The target is the ribosomal-protein-alanine N-acetyltransferase of *Salimicrobium halophilum*, an enzyme that transfers an acetyl group to the N-terminal alanine of a ribosomal protein. The sequence shown may be one domain of it. The binder is a minibinder of 80 residues. Structures and binding outcomes alike are computed here, and experiments could tell a different story.

Target sequence: MSQSDFEEVKNLYTDENVRRFLGGPRRTFTLDEFADDVDAEQSWHWTVRKAGTNEFIGMISLATHHSGKDTEVSYQFLPKWWKKGYAKETVARVVTFAFEDLNLERVVAETQTANRPSCLLLERLGMEVIDNYERFGADQSLYSISDNRHF

Starting binder sequence: QLLYEIEYGSLRIQRIRTENGLIIYDIRLKDSDGFIFTFFFDASQITPKTKKILKRMVERNDSFSDETKKIKKDIIDSLQ

Modelled complex:
Amino acid sequence: MSQSDFEEVKNLYTDENVRRFLGGPRRTFTLDEFADDVDAEQSWHWTVRKAGTNEFIGMISLATHHSGKDTEVSYQFLPKWWKKGYAKETVARVVTFAFEDLNLERVVAETQTANRPSCLLLERLGMEVIDNYERFGADQSLYSISDNRHF
Amino acid sequence: QLLYEIEYGSLRIQRIRTENGLIIYDIRLKDSDGFIFTFFFDASQITPKTKKILKRMVERNDSFSDETKKIKKDIIDSLQ
């Protein structure tokens, strides 16, 4: 990871608005701590930029869901890029990678039910709620999308 | 510190040494629809399963010309 990429990732993890439903901003965030976070088994992490301007948009990850059974997609985008369709477009490509390159049968996403923008994003991606439960003191919605290339 | 770079069409691979001495692979997939996806991992954390997936992803990217086929092979071998 280049130093400029790390600084952009650090900005995501320390931003109050980005972290509102993710446990709040992290007080400190170093390259070694980031390397430890991304070293989780069978995890994939992307930074995303606009090609024409090289502007940083956000980060998308695939990792084992805490249930142990599924792969979860998660994402963080800088607030200036919200509500422009970029999250939908870029997360969809990571889900395609999960189906085509990782040969997964489905991908899940968990978000607080109160995080309406995230819920709407997942619904626009074609994901459907498959479970609801309480975790970390807040209601969670578990969304799923299946690889339908076999139909 | 950039140790090694290969770029072919929509695919760029860099091998980088950080100031702390970590070796990181930075693999960039440039999308013609206006987005650049860059993924990264610590080279010490590459498992045989992960190497197979990465190798297949590199092989699927059809940006390599005849003159760069040796470099493609070297990239794939370095991921093993």

The site on the target combines acidic, basic and nonpolar surface. One helix presents Leu31, Phe34 and Ala35 among the acids Asp32, Asp36 and Asp39. Beside it, a strand from Trp44 to Lys50 offers aromatic and aliphatic side chains. A second helix contributes Tyr86, Glu89, Thr90, Arg93 and Phe97, followed by Glu100 and Asp101, and Asp5 lies near the N-terminus. The starting binder is not placed on this surface with any confidence, so its own contacts cannot be described.

### Variant 1: positions 40 and 41

The swaps are Phe40 to Tyr and Phe41 to Met, neighbours in the binder's fourth strand. No reliable contacts are known for either Phe. If the starting sequence is edited by both swaps, it is predicted to bind the target far more strongly, and the pair is carried forward. In the model, Tyr40 hydrogen-bonds to target Asp5, lies against Phe34 and Thr47, and pairs through its backbone with His45. Met41 rests on Trp44. Tyr may suit this position because it joins an aromatic ring to a polar hydroxyl, though the two swaps are not separated.

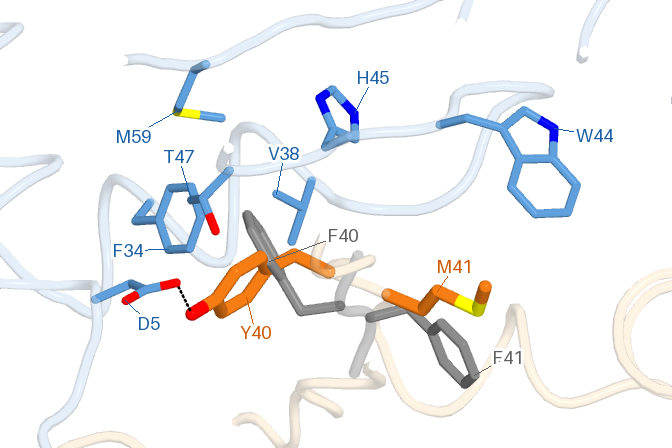
Binder swaps Phe40 to Tyr and Phe41 to Met, old side chains gray and new ones orange, near target residues Asp5, Phe34, Trp44 and Thr47 in blue. These views use one predicted model apiece and draw its polar contacts as dashes; the description keeps to bonds found in a majority of the models.

### Variant 2: positions 19, 36 and 42

The swaps are Glu19 to Lys, Ile36 to Thr and Asp42 to Arg. In the parent sequence, the backbone of loop residue Glu19 hydrogen-bonds to target Asp32. Ile36 pairs through its backbone with Arg49 and touches Ala51, while Asp42 sits against Asp39, a like charge. Predicted binding is evaluated for the three swaps together, which neither help nor hurt appreciably, so the parent sequence stands. Both backbone contacts persist, Thr36 loses Ala51, and Arg42 forms a salt bridge with Asp39. The better charge match at 42 may be offset by the smaller nonpolar contact at 36.

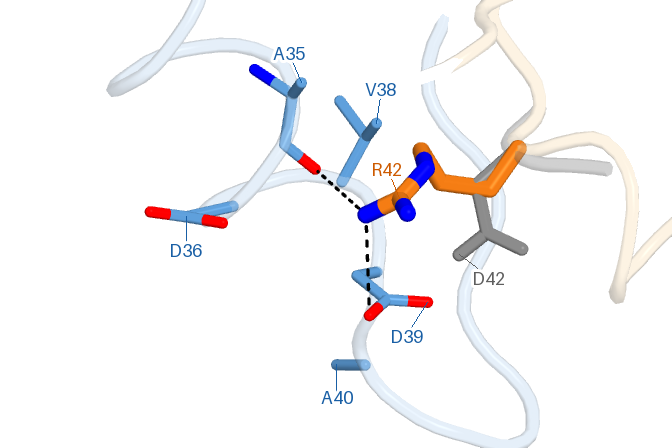
Binder swap Asp42 to Arg, near target residues Ala35, Val38 and Asp39.

### Variant 3: positions 12 and 38

The swaps are Arg12 to Thr, in the second strand, and Thr38 to Leu, in the fourth. Arg12 has no steady contact with the target; Thr38 pairs through its backbone with target Thr47. For predicted binding to the target, this pair is severely harmful, and neither swap is kept. The complex is no longer placed with confidence, so no new contacts can be read. Leu is bulkier and less polar than Thr, which may suit position 38 poorly, but the part played by Arg12 remains open.

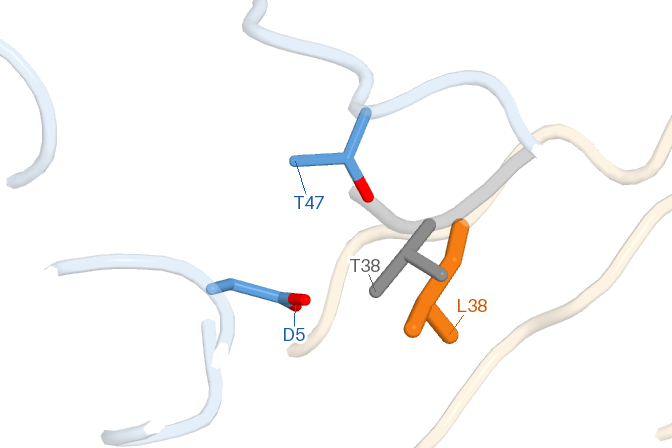
Binder swap Thr38 to Leu, near target residues Asp5 and Thr47.

### Variant 4: positions 5, 12 and 37

The swaps are Glu5 to Asp, Arg12 to Leu and Phe37 to Met. Neither Glu5 nor Arg12 steadily touches the target, whereas Phe37 lies against target Trp46, Val48, Thr90 and Arg93. If the parent sequence is edited by all three, it is predicted to bind far less strongly, and it remains the reference. Met37 keeps Val48, Thr90 and Arg93 but loses Trp46. Elsewhere, binder Phe39 loses Phe97 and Ile24 loses Ala35. Met has no aromatic ring, which may make it a weaker partner for Trp46.

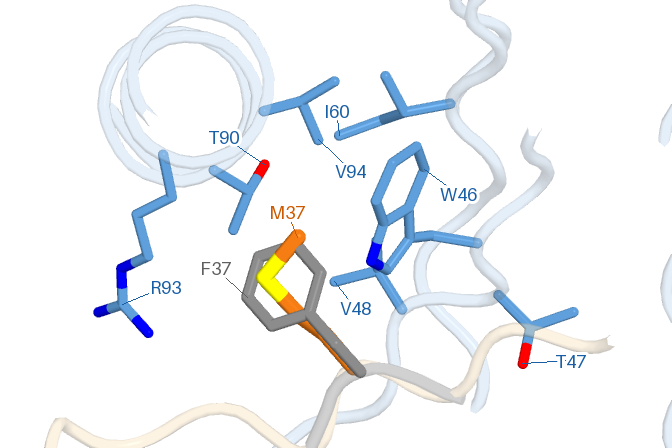
Binder swap Phe37 to Met, near target residues Trp46, Val48, Thr90 and Arg93.

### Variant 5: positions 34 and 60

The swaps are Gly34 to Leu, at the start of the fourth strand, and Arg60 to Tyr, in the first helix. Gly34 pairs through its backbone with target Ala51, and Arg60 forms a salt bridge with target Asp101. Predicted binding is evaluated for the pair, which hurts it greatly, and both swaps are dropped. No dependable arrangement emerges from which to read new contacts. Leu adds bulk where Gly has no side chain, and this may disturb the close pairing with Ala51.

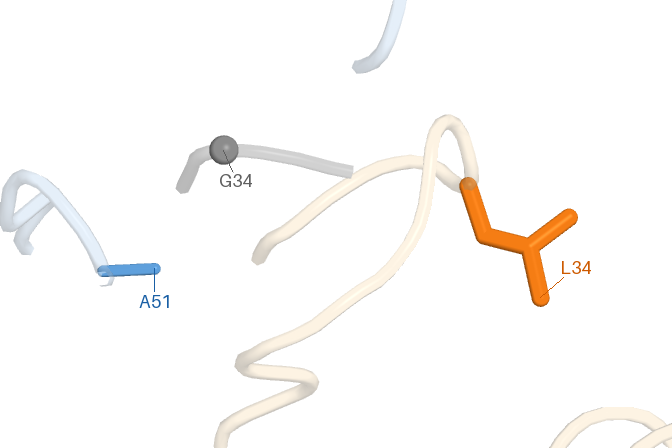
Binder swap Gly34 to Leu, laid onto the parent's pose, near target residue Ala51.

### Variant 6: positions 16 and 37

The swaps are Ile16 to Ala and Phe37 to Thr. Ile16, in the second strand, only grazes target Leu31, while Phe37 covers Trp46, Val48, Thr90 and Arg93. For predicted binding, the combination is strongly harmful, and the parent sequence is retained. The model gives no trustworthy placement of either new residue. Thr is smaller and more polar than Phe, so it probably covers less of the nonpolar surface around Trp46 and Val48.

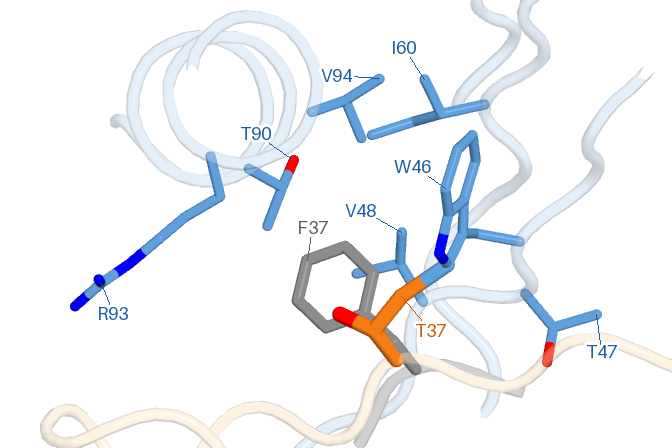
Binder swap Phe37 to Thr, near target residues Trp46, Val48, Thr90 and Arg93.

### Variant 7: positions 5, 20 and 35

The swaps are Glu5 to Ser, Asn20 to Glu and Phe35 to Asn. Glu5 makes no steady target contact. Loop residue Asn20 hydrogen-bonds to target Asp32 and lies against it. Phe35, in the fourth strand, fills a pocket lined by target Val48, Ile57, Tyr86, Glu89 and Thr90. If the parent sequence takes on these swaps, it is predicted to bind far less strongly, and none is adopted. The new contacts cannot be read with confidence. Polar Asn is likely a poor replacement for Phe on this largely nonpolar surface, although three changes are mixed here.

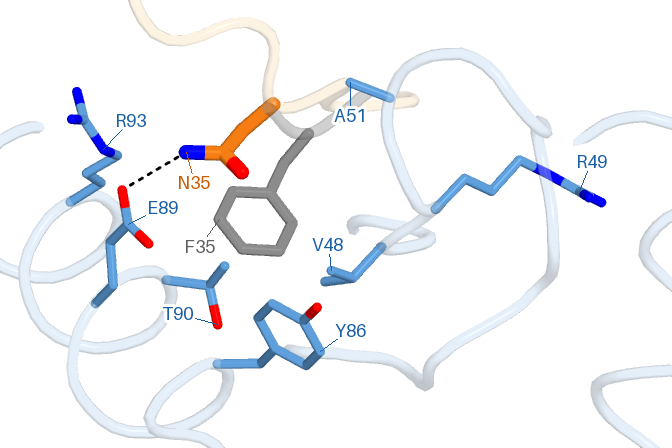
Binder swap Phe35 to Asn, near target residues Val48, Tyr86, Glu89 and Thr90.

### Variant 8: positions 45 and 53

The swaps are Gln45 to His and Ile53 to Leu. The side chain of loop residue Gln45 hydrogen-bonds to the backbone of target Ser43, and Ile53, in the first helix, rests on Trp44 and Phe97. Predicted binding is evaluated for the two together, which hurt it severely; the parent sequence carries on. The whole binder shifts. His45 now hydrogen-bonds to Asp39, Leu53 exchanges Phe97 for Asp101, and binder Thr18 loses Leu31 and Asp32. Leu is as nonpolar as Ile, so a difference in shape may matter more than polarity at 53.

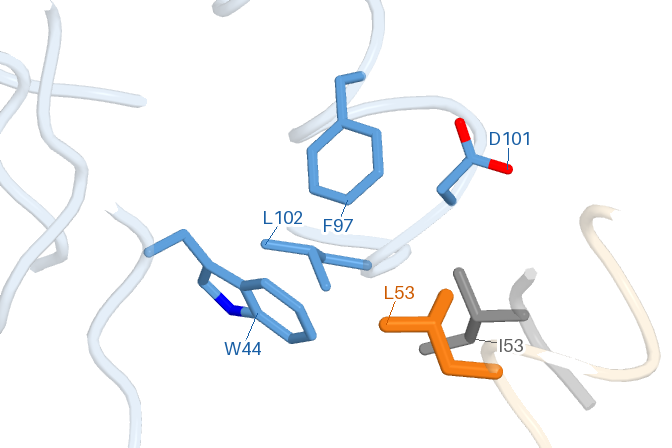
Binder swap Ile53 to Leu, near target residues Trp44, Phe97 and Asp101.

### Variant 9: positions 19, 38 and 60

The swaps are Glu19 to Gln, Thr38 to Ile and Arg60 to Lys. In the parent sequence, the backbones of Glu19 and Thr38 bond to target Asp32 and Thr47 respectively, and Arg60 pairs with Asp101. For predicted binding to the target, the trio is very harmful, and it is not carried forward. Gln19 loses its contact, but Ile38 keeps the backbone pairing and adds Arg49, while Lys60 bridges to both Glu100 and Asp101. Binder Asp33 loses its backbone bond to Arg93. These mixed changes do not readily explain so large a loss.

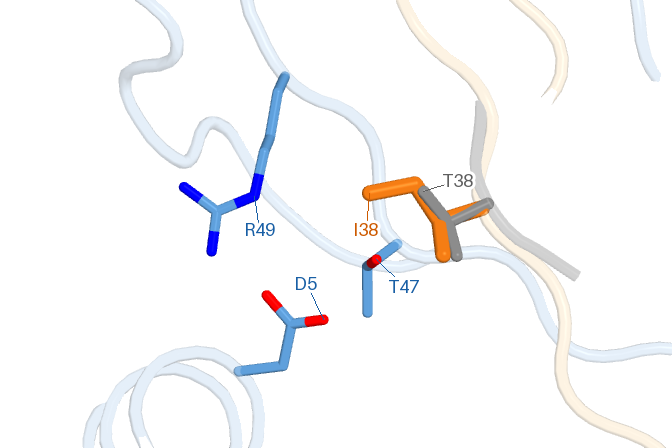
Binder swap Thr38 to Ile, near target residues Thr47 and Arg49.

### Variant 10: positions 12 and 60

The swaps are Arg12 to Lys and Arg60 to Tyr. Arg12 has no steady target contact, and Arg60 holds its salt bridge to target Asp101. If the parent sequence is changed in both places, it is predicted to bind far less strongly, so it is left as it was. Neither new residue steadily touches the target. Binder Tyr40 also gives up its hydrogen bond to Asp5, and Met41 leaves Trp44. Tyr lacks the positive charge that pairs with Asp101, a likely part of the loss.

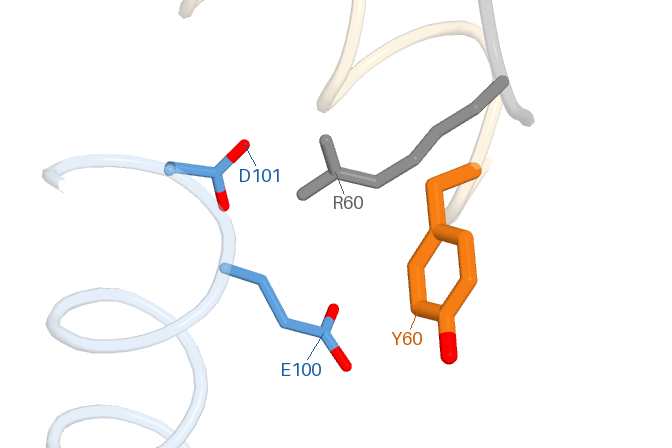
Binder swap Arg60 to Tyr, near target residues Glu100 and Asp101.

### Variant 11: positions 20, 35 and 60

The swaps are Asn20 to Arg, Phe35 to Gly and Arg60 to Lys. Asn20 bonds to target Asp32, Phe35 occupies the pocket around Val48, Tyr86 and Thr90, and Arg60 pairs with Asp101. Predicted binding is evaluated for the trio, which hurts it greatly, and the parent sequence is kept. No confident placement survives to show new contacts. Gly removes the entire side chain at 35, probably leaving the nonpolar pocket empty, though the other swaps may contribute.

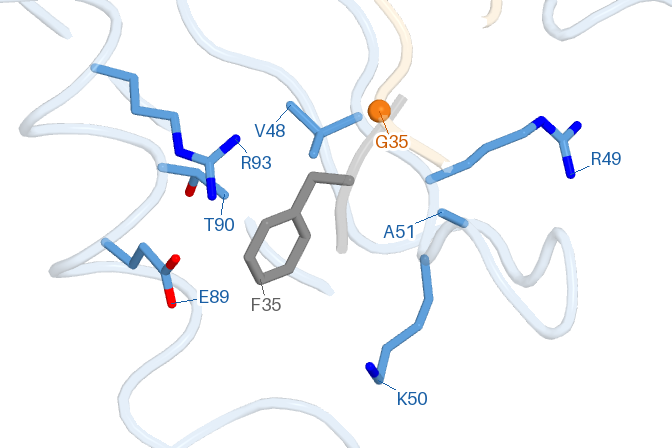
Binder swap Phe35 to Gly, laid onto the parent's pose, near target residues Val48, Glu89 and Thr90.

### Variant 12: positions 12 and 33

The swaps are Arg12 to Phe and Asp33 to Lys. Arg12 again has no steady target contact to lose, while the backbone of loop residue Asp33 hydrogen-bonds to target Arg93. For predicted binding, the pair is severely harmful, and both swaps are discarded. The model does not settle on a pose that would reveal new contacts. Lys places a positive charge close to Arg93, where repulsion is plausible; the effect of Phe12 cannot be separated from it.

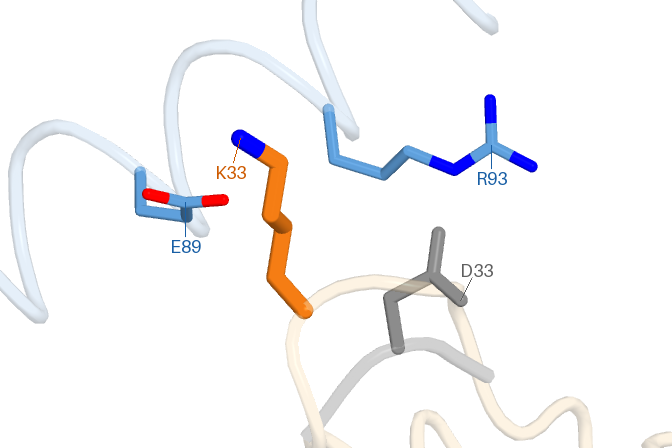
Binder swap Asp33 to Lys, near target residues Glu89 and Arg93.

### Variant 13: positions 12, 19 and 35

The swaps are Arg12 to Gln, Glu19 to Lys and Phe35 to Leu. Arg12 lacks a steady target contact, Glu19 bonds through its backbone to Asp32, and Phe35 fills its pocket beside Val48, Ile57 and Tyr86. If the parent sequence receives these three swaps, it is predicted to bind far less strongly, and it stays in place. The new contacts are too uncertain to describe. Leu is nonpolar but smaller than Phe and has no ring, so it may fill the pocket incompletely.

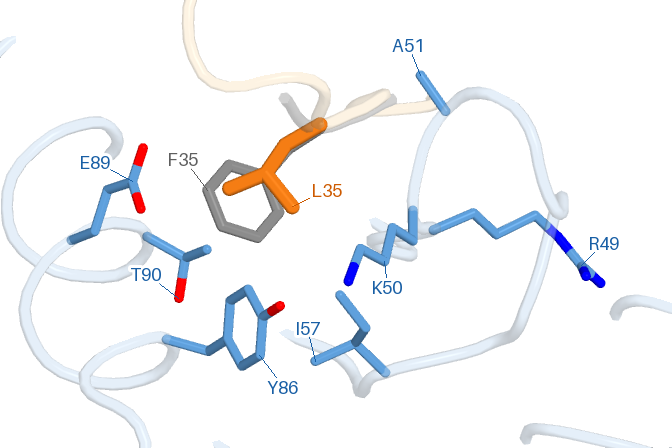
Binder swap Phe35 to Leu, near target residues Ile57, Tyr86, Glu89 and Thr90.

### Variant 14: positions 7 and 40

The swaps are Glu7 to Ser, in the first strand, and Tyr40 to Lys. Glu7 has no steady target contact. Tyr40 bonds to target Asp5, covers Phe34 and Thr47, and pairs with the backbone of His45. Predicted binding is evaluated for both swaps, which plainly hurt it, and the parent sequence is unchanged. The binder shifts, and Lys40 makes only slight contact with Met1 and Asp5. Lys can still complement an acid, but it lacks the aromatic ring that Tyr sets against Phe34, a possible reason for the loss.

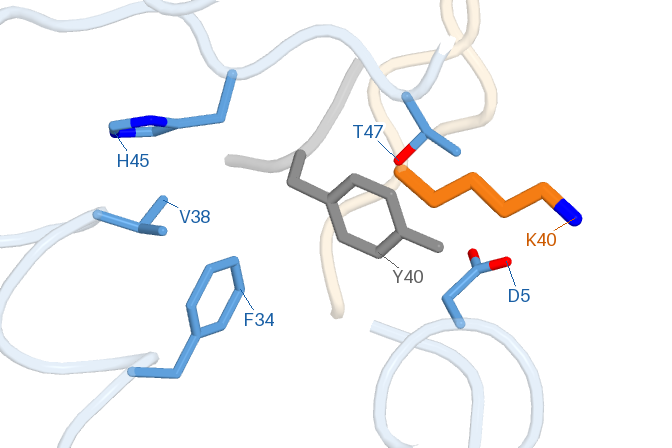
Binder swap Tyr40 to Lys, near target residues Asp5, Phe34, His45 and Thr47.

### Variant 15: positions 20, 38 and 45

The swaps are Asn20 to Tyr, Thr38 to Gln and Gln45 to Arg. Asn20 bonds to target Asp32, Thr38 pairs with the backbone of Thr47, and Gln45 reaches the backbone of Ser43. For predicted binding to the target, the set is strongly harmful, and it is set aside. Yet Tyr20 and Gln38 keep their backbone bonds, and Arg45 gains contacts with Ala40 and Glu41. Binder Asp33 loses its bond to Arg93, and Phe39 loses Phe97. The contacts give no clear explanation for the size of the drop.

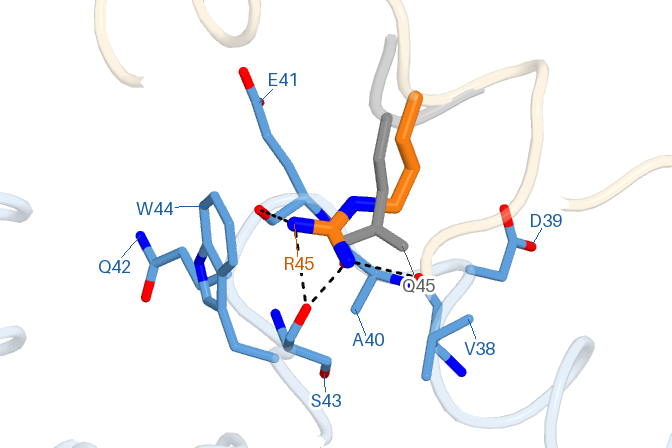
Binder swap Gln45 to Arg, near target residues Ala40, Glu41 and Ser43.

### Variant 16: positions 30, 33 and 39

The swaps are Lys30 to Glu, Asp33 to Glu and Phe39 to Tyr. Lys30, in the third strand, has no steady target contact. Asp33 bonds through its backbone to target Arg93, and Phe39 lies against Trp44, Trp46 and Phe97. If the parent sequence is edited by all three, it is predicted to bind more strongly, and the swaps are carried forward. Glu30 touches Ala51, Glu33 lies against Arg93, and Tyr39 keeps all three aromatic neighbours. Binder Arg56 also gains a salt bridge to Asp101. Retaining an acid near Arg93 and a ring at 39 may help, but no single swap can claim the gain.

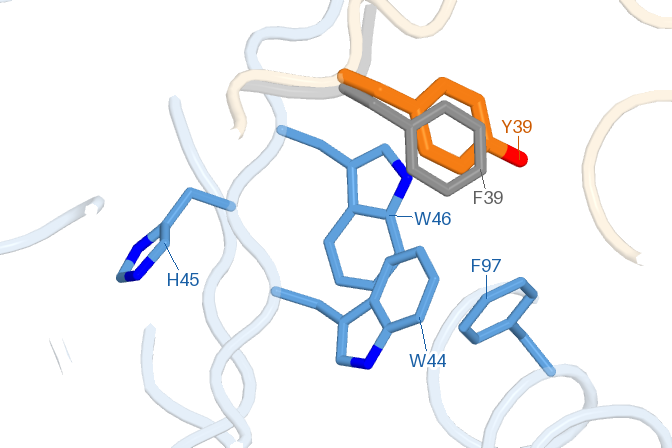
Binder swap Phe39 to Tyr, near target residues Trp44, Trp46 and Phe97.

### Variant 17: positions 10 and 50

The swaps are Ser10 to Asp, in a loop, and Thr50 to Lys, in the first helix. Ser10 has no steady target contact, and Thr50 only brushes target Trp44. Predicted binding is evaluated for the pair on the updated parent sequence, and the swaps hurt it greatly; neither is retained. Lys50 does gain a hydrogen bond to the backbone of Ser43 and fuller contact with Trp44. However, binder Arg28 loses its salt bridge to Asp5, and Leu22 loses Ala35. Why these distant contacts fail is not evident from the model.

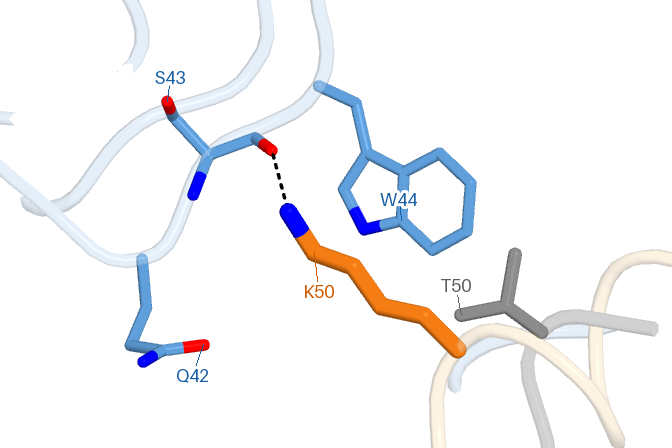
Binder swap Thr50 to Lys, near target residues Ser43 and Trp44.

### Variant 18: positions 35 and 39

The swaps are Phe35 to Asn and Tyr39 to Ser. Phe35 fills the pocket formed by target Val48, Ile57, Tyr86, Glu89 and Thr90, while Tyr39 covers Trp44, Trp46 and Phe97. For predicted binding to the target, the pair is severely harmful, and the parent sequence is kept. The binder shifts. Asn35 hydrogen-bonds to the backbone of Ala51, and Ser39 to that of His45, with only Trp46 still covered by Ser39. The new polar contacts probably do not repay the loss of two large aromatic side chains.

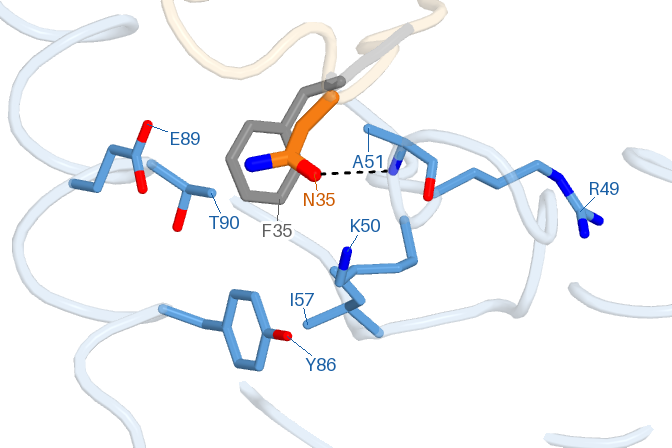
Binder swap Phe35 to Asn, near target residues Ala51, Tyr86, Glu89 and Thr90.

### Variant 19: positions 33, 35 and 39

The swaps are Glu33 to Arg, Phe35 to Asn and Tyr39 to Ala. Glu33 lies against target Arg93, Phe35 fills its pocket, and Tyr39 covers Trp44, Trp46 and Phe97. If the parent sequence is given these swaps, it is predicted to bind far less strongly, and none is kept. The pose moves again. Arg33 forms a salt bridge with Glu89, Asn35 retains Tyr86 and bonds to the backbone of Ala51, and Ala39 touches only Trp46. The new charge pair may not compensate for the aromatic surface lost at 35 and 39.

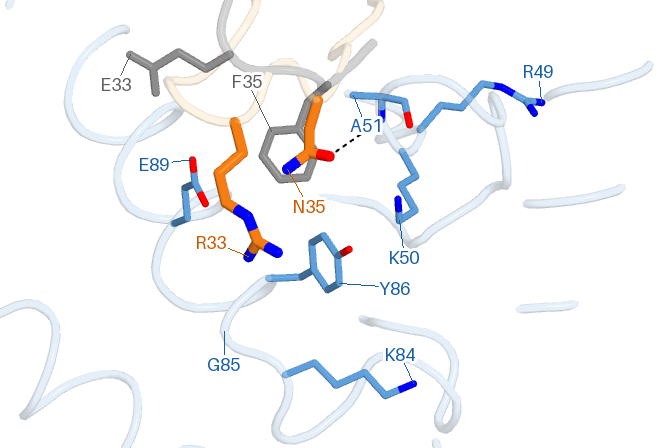
Binder swaps Phe35 to Asn and Glu33 to Arg, near target residues Ala51, Tyr86 and Glu89.

### The overall best sequence

The best predicted binder is the sequence from variant 16, which carries Tyr40, Met41, Glu30, Glu33 and Tyr39. It is predicted to bind far more strongly than the starting sequence, and its modelled pose is confident.

Final binder sequence: QLLYEIEYGSLRIQRIRTENGLIIYDIRLEDSEGFIFTYYMDASQITPKTKKILKRMVERNDSFSDETKKIKKDIIDSLQ

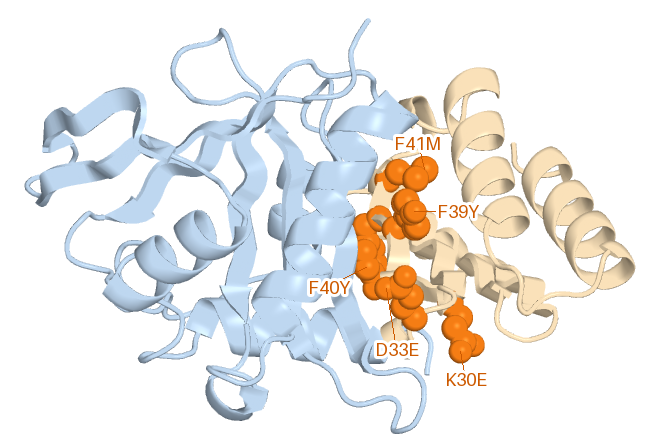
The whole final complex, target pale blue and binder pale orange, with the side chains that differ from the start as orange spheres.

### What this target wants from a binder

The predictions favor a fourth strand that pairs with the target's backbone from His45 to Ala51 while setting large aromatic side chains against its nonpolar surface. Phe35 and Phe37 are the clearest cases: Asn, Gly and Leu at 35, and Met and Thr at 37, all appear in much weaker variants, though always with other swaps. Position 39 seems to want a ring near Trp44, Trp46 and Phe97; Phe and Tyr both serve, whereas Ser and Ala occur only in losses shared with Asn35. Tyr40 is favored over Lys beside Asp5 and Phe34, with the same caution about accompanying swaps.

Between these rings, Gly34 and Thr38 are best left alone. Leu, Ile and Gln at 38 all accompany large losses, even where the backbone pairing survives.

Charge matters at the edges. An acid at 33 suits Arg93, while Lys and Arg there fall in weaker variants. Arg56 and Arg60 face Asp101; at 60, Tyr loses the salt bridge, and Lys fares no better in company even when it keeps one. Arg42 pairs with Asp39 without a predicted overall gain, so an added salt bridge is no guarantee.

Arg12 is a warning of another kind. It has no steady target contact, yet every variant that changes it is much weaker, perhaps because it supports the binder's own fold. The predictions therefore favor keeping Arg12, preserving the aromatic strand, and avoiding small or polar replacements at its core.